Biochemist: The target is transcription elongation factor SPT4 from Macaca fascicularis: ALETVPKDLRHLRACLLCSLVKTIDQFEYDGCDNCDAYLQMKGNREMVYDCTSSSFDGIIAMMSPEDSWVSKWQRVSNFKPGVYAVSVTGRLPQGIVRELKSRGVAYKSRDTAIKT

The starting design is an antibody Fv: VH: EVQLLESGGGLVQPGGSLRLSCAASGFTFSSYGMSWVRQAPGKGLEWVSSISQYSGYTYYADSVKGRFTISRDNSKNTLYLQMNSLRAEDTAVYYCARKAGRGSGSGGALDVWGQGTTVTVSS VL: QAVLTQPASLSASPGASASLTCTLRSGFDVRYYTIYWYQQKPGSPPQYLLRYFSDSNKQQGSGVPSRFSGSKDASANAGILLISGLQSEDEADYYCMILDERHRVFGGGTKLTVL

Folding the sequences together gives this model.
């Protein structure tokens, strides 16, 4: 029983819109820290699978200087603190991209074919 | 006044085919994912199939995969279930159900159900 | 391959409370799943009641009385539907559901009798 712990719960996924990396259950619990107003994954595991990818490269820890009014004024970071992927393979479904566009949210695929 | 109305049920012999339809009204059909859920006489609910409004991808229960095809026509506000190679165990009331909308707070619930259409597979 | 197990029947008196359990198969952890609940009266389609993930992540369906509530018993690996102040109209079949990736999985249902 304990040897069959479901591994999908430890599967890290990256948000297709902002690249934030969390587990499936963390995305279902809180949604995406940056994007939930638009993607609305909270409480909806099906949307977690639609809006995140298990295929990503690169890990960057991001810590905002949250007490600096200059940094906030200059818009140095609009993203919440967390772990982010450098590149995320996959694209948001077309229907979601259309909804984002209608709300004025820019979407650019995080799937960079970056030359090495 | 959100409504779902199923049709196309009936009596069919094993190995036969039927196409179920579900007419939707009172909401923007293209904005919602849809499901088929069935209930055999005196039994519980069994999810059959779903179709995503975002990707158009379709998903099937193992018991119907390869035999049933879900589809939708957004211009007609209609959901379909093509059922081929029918078996006695497919006998059930088939419900059309709407997936809850984004922002409703209901997550992945099936928040609107039709009255169902009865499919009987019998020799 | 998630499986939800519900007792087939449960009886309770008017005015009392009923606690309906929905046990998730070993190998799956109820803490990580949203549990959805549906009510079905004879001759009618099911109706969505509520969902529960945690006290901070739950939702009551439209028009559903507050005497219906969800919770979890992690030690039993189960979702719980609590119906307090039972009324005769609460006599129905109750189904739990989870999302296993893209598949919806229903429990077998509990027939609640109010005596």

How does it sit?

Structural biologist: Every structure and binding effect here is computed, not measured. Antibody residues carry H: or L: and are numbered sequentially along each chain; unprefixed residues are the target's.

H:Tyr54 lies against Met47, Pro93, Gly95 and Ile96. Salt bridges join H:Arg102 to Glu99, L:Arg102 to Asp50, and both H:Lys99 and L:Arg104 to Glu46. L:Phe53 rests on Glu28 and Tyr29, and L:Tyr33 on Arg45.

Biochemist: Would H:R102K bind more weakly than the starting design, or more strongly?

Structural biologist: More strongly, the prediction says, making it the current lead. Lysine keeps this CDR-H3 position's salt bridge to Glu99 and hydrogen bond to the Tyr38 backbone, while its packing shifts from Met47 to Leu39 and Gln40. Its smaller charged tip may fit more easily.

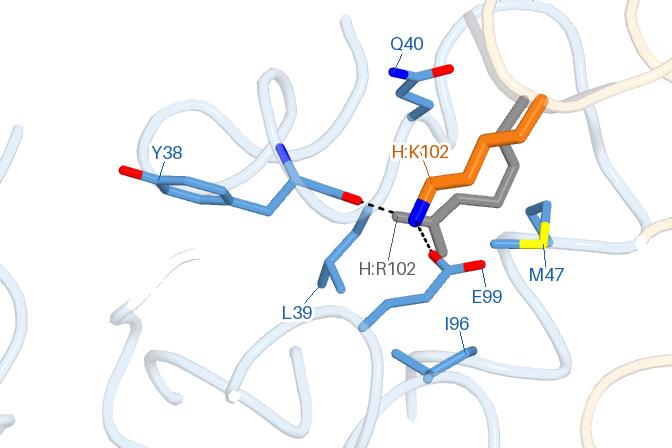
H:R102K near Tyr38, Leu39, Gln40 and Glu99, with the old side chain gray, the new orange and target residues blue. The close-ups each come from a single predicted structure, whose polar contacts are dashed; the text goes by what most predictions agree on, which may be fewer bonds.

Biochemist: Does binding get worse or better with H:K99R?

Structural biologist: Far worse, as modelled. H:Lys99 in CDR-H3 lies against Glu46 and pairs with its charge, whereas the mutant cannot be placed reliably. Arginine is also positive, so its broader shape may be the problem.

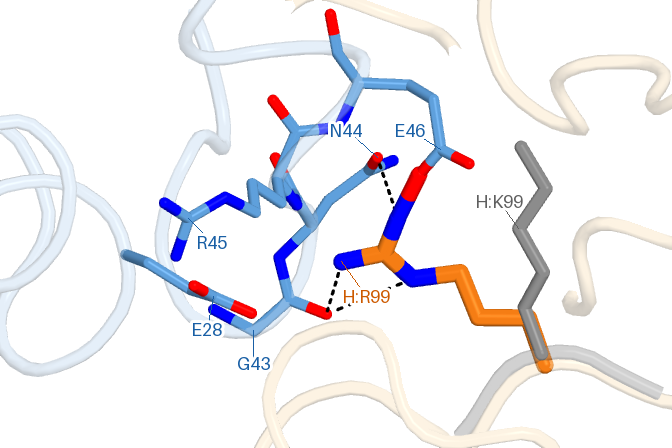
H:K99R near Asn44, Arg45 and Glu46, with the old binder overlaid on the new pose.

Biochemist: Does L:Y36S hold the target more firmly than the current lead?

Structural biologist: No, far less firmly, by prediction. The CDR-L1 tyrosine hydrogen-bonds to the Gly43 backbone, and with serine no dependable arrangement emerges. Serine has a hydroxyl too, but probably lacks the reach.

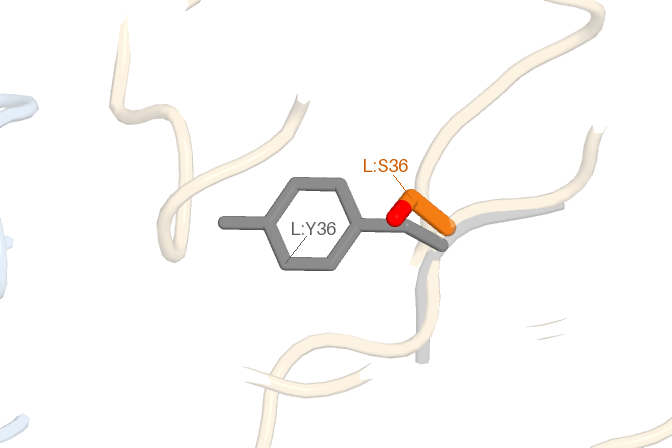
L:Y36S, with the old binder overlaid on the new pose.

Biochemist: Would L:Y33R+L:F53L bind more weakly or more strongly?

Structural biologist: More strongly in the model, and this becomes the current lead. Leucine keeps phenylalanine's CDR-L2 packing against Glu28 and Tyr29, and neighboring L:Ser54 now settles against Tyr29. In CDR-L1, arginine lies along Arg45 as tyrosine did, despite their like charges. The smaller leucine may let its loop sit closer, but this pair cannot separate the contributions.

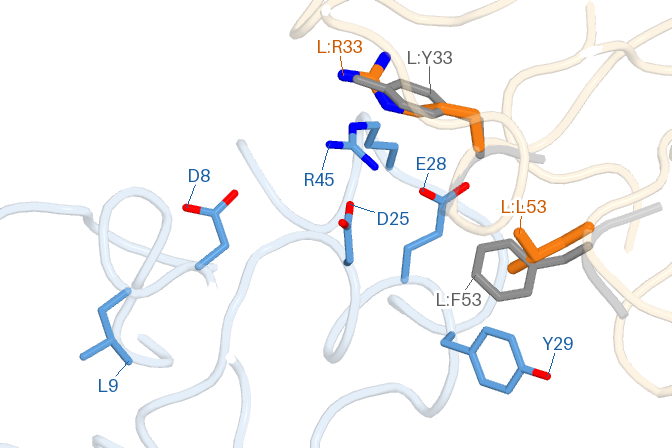
L:Y33R+L:F53L near Glu28, Tyr29 and Arg45.

Biochemist: Is binding worse or better with H:K102P+L:R102H?

Structural biologist: Neither, by prediction, so the lead stands. Proline gives up the bonds to Tyr38 and Glu99 and only grazes Gln40. In CDR-L3, histidine leaves Tyr49 for Glu46 and replaces the Asp50 salt bridge with a hydrogen bond. New light-chain contacts with Glu28 and Lys42 may compensate.

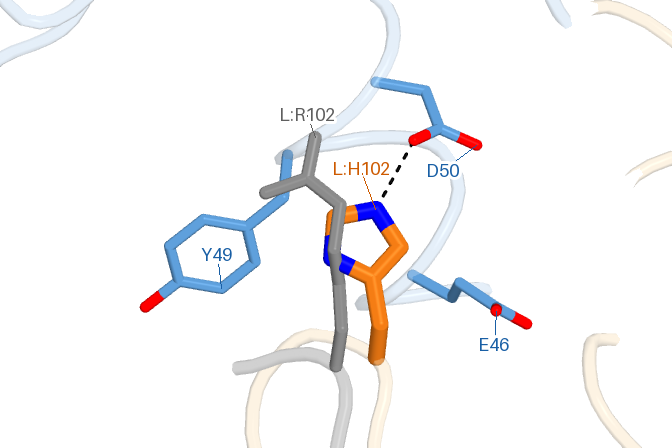
L:R102H near Glu46, Tyr49 and Asp50.

Biochemist: Does L:L53M leave the target more firmly bound?

Structural biologist: No, about as firmly, as computed, and leucine stays. Methionine covers the same Glu28 and Tyr29, suggesting that either nonpolar chain suits the tyrosine ring and glutamate's carbon stem.

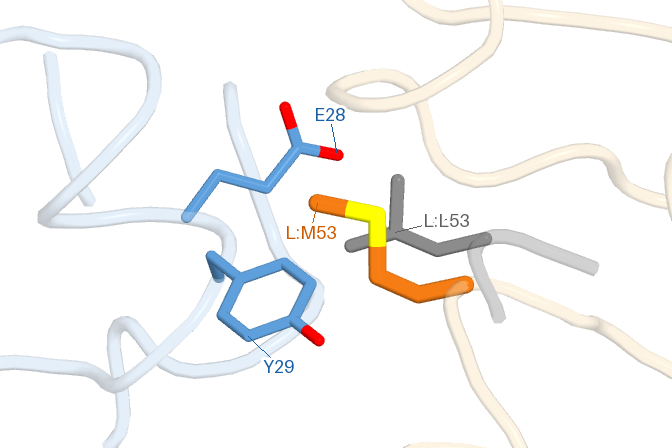
L:L53M beside Glu28 and Tyr29.

Biochemist: Would H:K102P+L:T34D weaken binding or strengthen it?

Structural biologist: It is predicted to weaken it greatly. The antibody sits differently: proline lies against Tyr29 and Gly43, without lysine's bonds to Tyr38 and Glu99. Aspartate in CDR-L1 abandons threonine's hydrogen bond to Glu28 for Arg45 and Tyr49. Repulsion from Glu28 could contribute, though aspartate isn't tested alone.

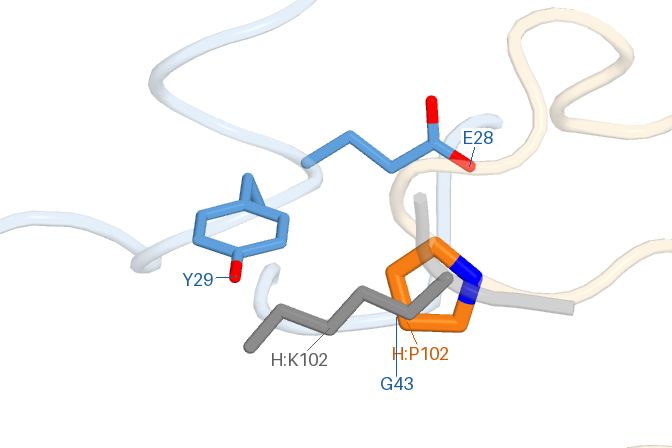
H:K102P near Glu28, Tyr29 and Gly43, with the old binder overlaid on the new pose.

Biochemist: Does H:Y54H make binding worse or better?

Structural biologist: Far worse, in the prediction. The CDR-H2 tyrosine covers Met47, Pro93, Gly95 and Ile96, and its backbone hydrogen-bonds to that of Gly95. Histidine merely brushes Gly95 and Arg98, and H:Lys102 loses Tyr38 and Gln40. This largely nonpolar patch seems to prefer the larger, more hydrophobic ring.

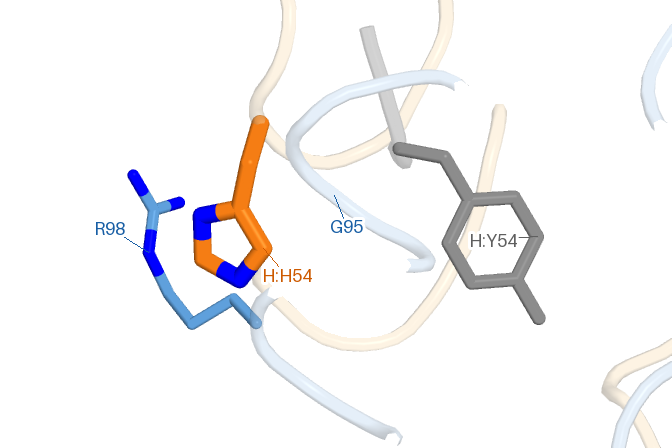
H:Y54H near Gly95 and Arg98, with the old binder overlaid on the new pose.

Biochemist: Is the target held more firmly with L:N57D+L:L99D?

Structural biologist: No, the computed hold is far looser. In the lead, L:Asn57 of CDR-L2 hydrogen-bonds to the Tyr29 backbone and L:Leu99 of CDR-L3 rests against Arg45. The mutant has no trustworthy placement. Extra negative charge may suit this acidic surface poorly, but either mutation could be responsible.

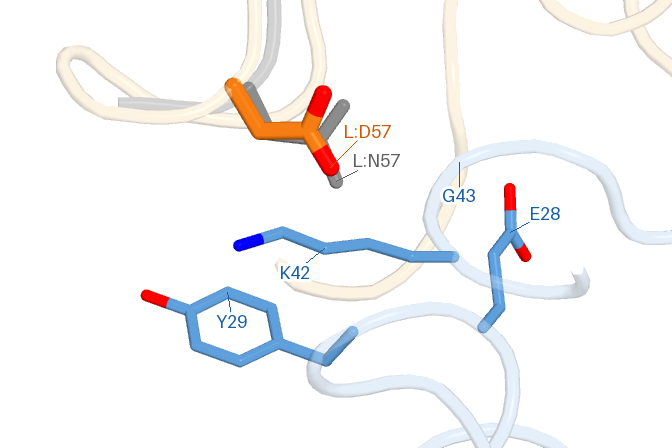
L:N57D near Glu28, Tyr29, Lys42 and Gly43.

Biochemist: Would the reversion L:L53F bind more weakly or more strongly?

Structural biologist: Much more weakly, as modelled. Leucine's packing against Glu28 and Tyr29 gives way to an uncertain pose. That supports leucine over phenylalanine alongside L:Arg33, but the contacts don't explain so large a drop, since the starting design accommodates phenylalanine.

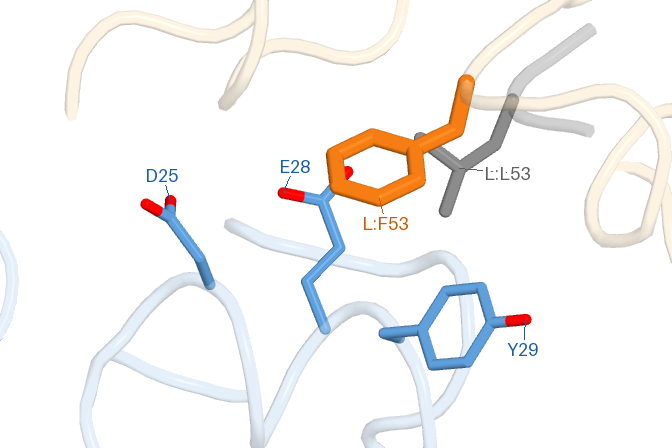
L:L53F near Asp25, Glu28 and Tyr29.

Biochemist: Does binding get worse or better with L:T34S?

Structural biologist: Slightly better, by prediction, so this is now the current lead. Serine keeps the hydrogen bond to Glu28. L:Arg51 gains contact with Gly43 and L:Asn57 with the Glu28 backbone, while H:Gly107 loses its bond to Asn44 and L:Leu99 leaves Arg45. Removing threonine's methyl may allow a small resettling.

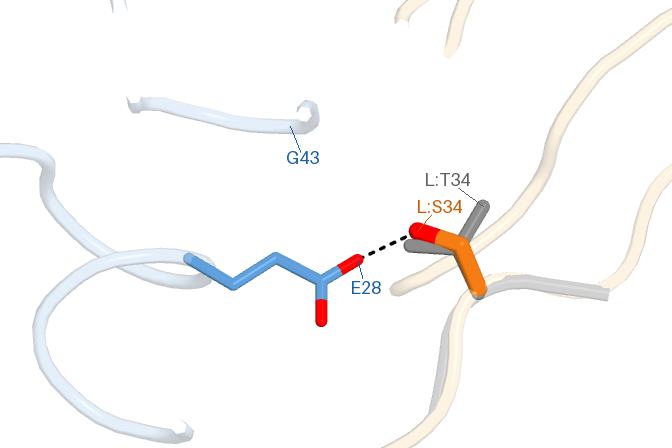
L:T34S beside Glu28 and Gly43.

Biochemist: Does H:K102L grip more firmly than the current lead?

Structural biologist: No, slightly less firmly in the model. Leucine still touches Gln40 and Met47, but loses Leu39 and cannot form lysine's bonds to Tyr38 and Glu99. Those bonds appear helpful but dispensable.

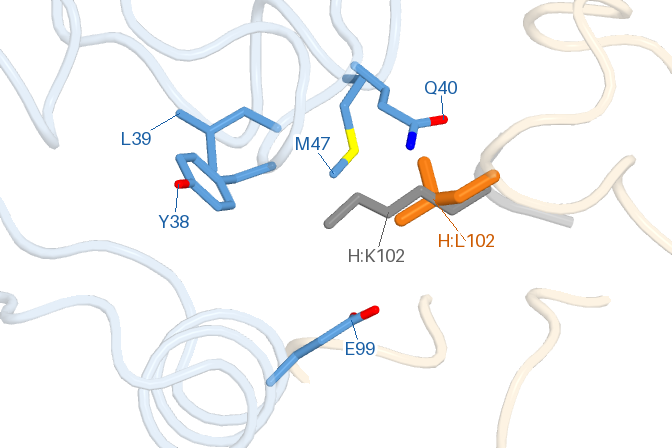
H:K102L near Tyr38, Gln40, Met47 and Glu99.

Biochemist: Would L:Y32R+L:R33Y be weaker or stronger?

Structural biologist: Slightly weaker, as computed. L:Arg32 keeps tyrosine's contacts with Asp25 and Arg45 and adds salt bridges to Asp8 and Asp25, but approaches the positive Lys7. L:Tyr33 only skims Arg45, where arginine packed, and L:Ser54 loses its packing against Tyr29. The new salt bridges apparently don't cover these costs.

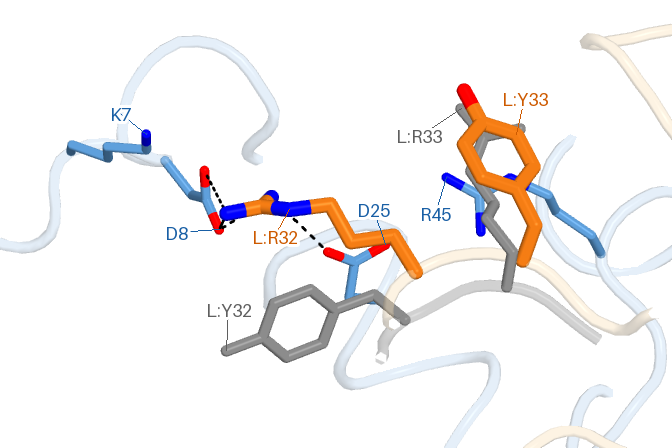
L:Y32R+L:R33Y near Lys7, Asp8, Asp25 and Arg45.

Biochemist: Is binding worse or better with L:L53A+L:R102L?

Structural biologist: Far worse, the prediction says, with no convincing placement. Alanine offers little of leucine's surface to Glu28 and Tyr29, while the other mutation removes the arginine that holds Tyr49 and Asp50. Either loss, or both, could matter.

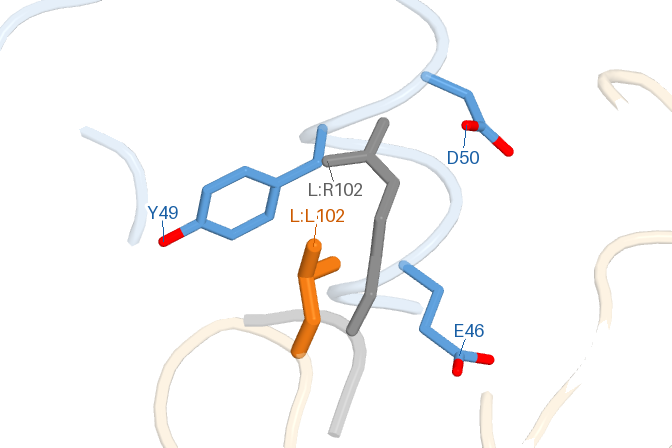
L:R102L near Glu46, Tyr49 and Asp50.

Biochemist: Does H:G108V+L:L53W bind more firmly?

Structural biologist: No, about as firmly, by prediction, so neither is kept. Valine in CDR-H3 reaches Glu46, where glycine only grazed Asn44, and tryptophan adds Asp25 to leucine's contacts. However, L:Arg51, L:Ser54 and L:Asn57 each give up an interaction, perhaps cancelling the gains. Bulk alone therefore seems not to explain phenylalanine's result.

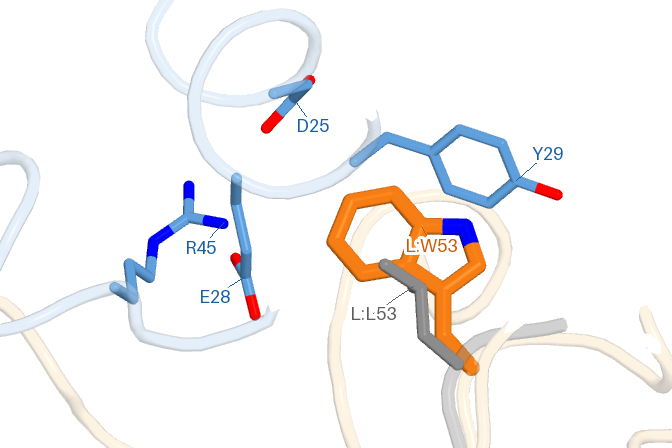
L:L53W near Asp25, Glu28, Tyr29 and Arg45.

Biochemist: Would L:N57V bind more weakly or more strongly?

Structural biologist: Probably neither; modelled binding is roughly equal, and asparagine stays. Valine keeps the Lys42 packing but drops the hydrogen bonds to the Glu28 and Tyr29 backbones. New bonds from CDR-H3 to Gln40 may offset that.

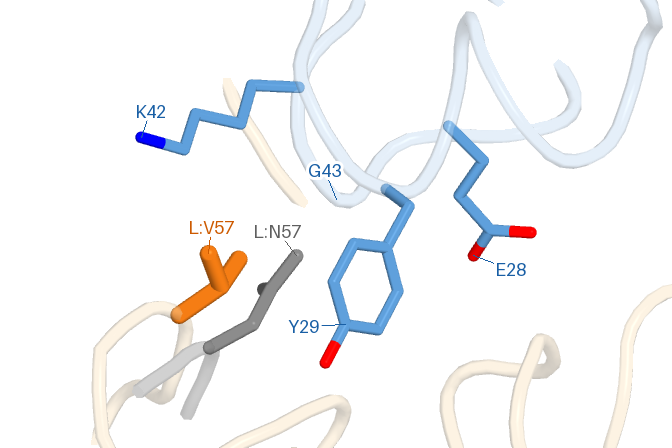
L:N57V near Glu28, Tyr29 and Lys42.

Biochemist: Does L:R33W+L:S56E make binding worse or better?

Structural biologist: Neither is expected, so the lead is unchanged. Tryptophan lies along Arg45 as arginine does, and glutamate in CDR-L2, like serine, scarcely reaches Tyr29 and Lys42. Packing against Arg45 may matter more than the charge beside it.

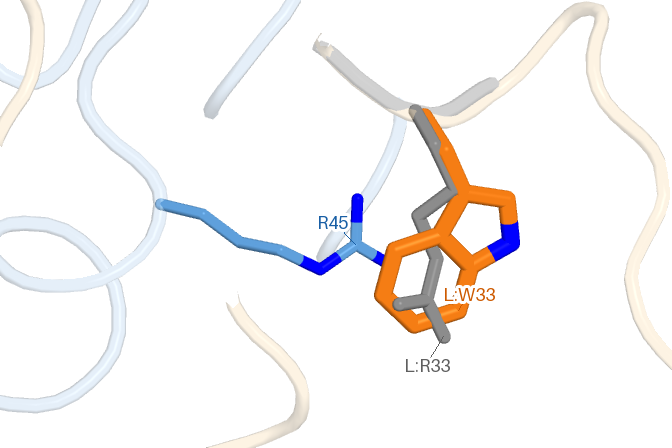
L:R33W beside Arg45.

Biochemist: Does L:N57Y leave the target more firmly bound?

Structural biologist: No, slightly less firmly, as predicted. Tyrosine exchanges asparagine's bonds to the Glu28 and Tyr29 backbones for one to the Lys42 backbone, and rests against Lys42 and Gly43. Despite gains near Glu3 and Lys7, H:Tyr54, H:Lys102 and L:Tyr32 lose contacts, so the ring may nudge the antibody aside.

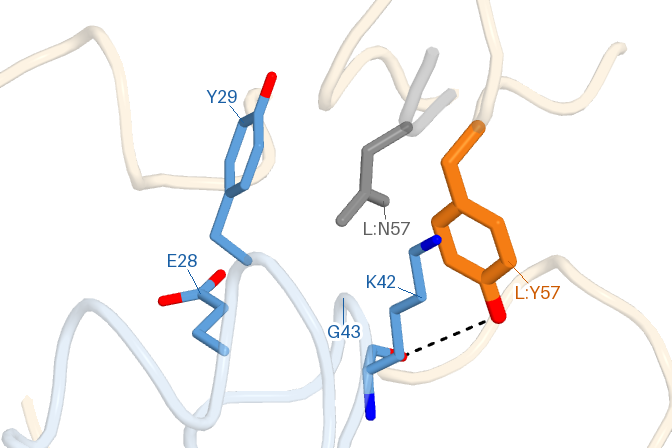
L:N57Y near Glu28, Tyr29, Lys42 and Gly43.

Biochemist: Which design is best overall?

Structural biologist: H:R102K+L:Y33R+L:T34S+L:F53L, predicted to bind far better than the start, with moderate confidence in its interface: VH: EVQLLESGGGLVQPGGSLRLSCAASGFTFSSYGMSWVRQAPGKGLEWVSSISQYSGYTYYADSVKGRFTISRDNSKNTLYLQMNSLRAEDTAVYYCARKAGKGSGSGGALDVWGQGTTVTVSS VL: QAVLTQPASLSASPGASASLTCTLRSGFDVRYRSIYWYQQKPGSPPQYLLRYLSDSNKQQGSGVPSRFSGSKDASANAGILLISGLQSEDEADYYCMILDERHRVFGGGTKLTVL

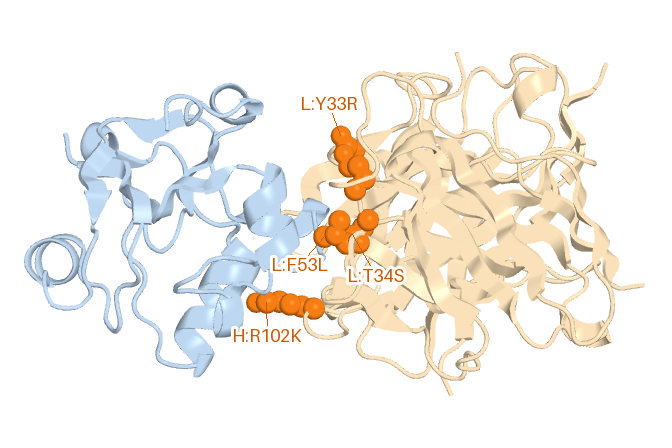
The final complex, with the target pale blue, the binder pale orange and side chains differing from the start as orange spheres.

Biochemist: What does this target want from a binder?

Structural biologist: The predictions favor H:Tyr54 on the nonpolar patch around Met47 and Ile96, lysine specifically at H:99 facing Glu46, and tyrosine kept at L:36. Positive side chains at H:102, L:102 and L:104 complement Glu99, Asp50 and Glu46, with lysine preferred at H:102, though not every salt bridge is essential. Against Glu28 and Tyr29, they favor a small hydroxyl at L:34 and leucine or methionine at L:53. L:33 appears to tolerate different large side chains along Arg45, while L:57 does best kept compact.

They argue against H:Y54H, H:K99R, L:Y36S and restoring phenylalanine at L:53. On the evidence of paired mutations, they also disfavor adding aspartates near Glu28, or stripping the L:53 packing and the L:102 charge together.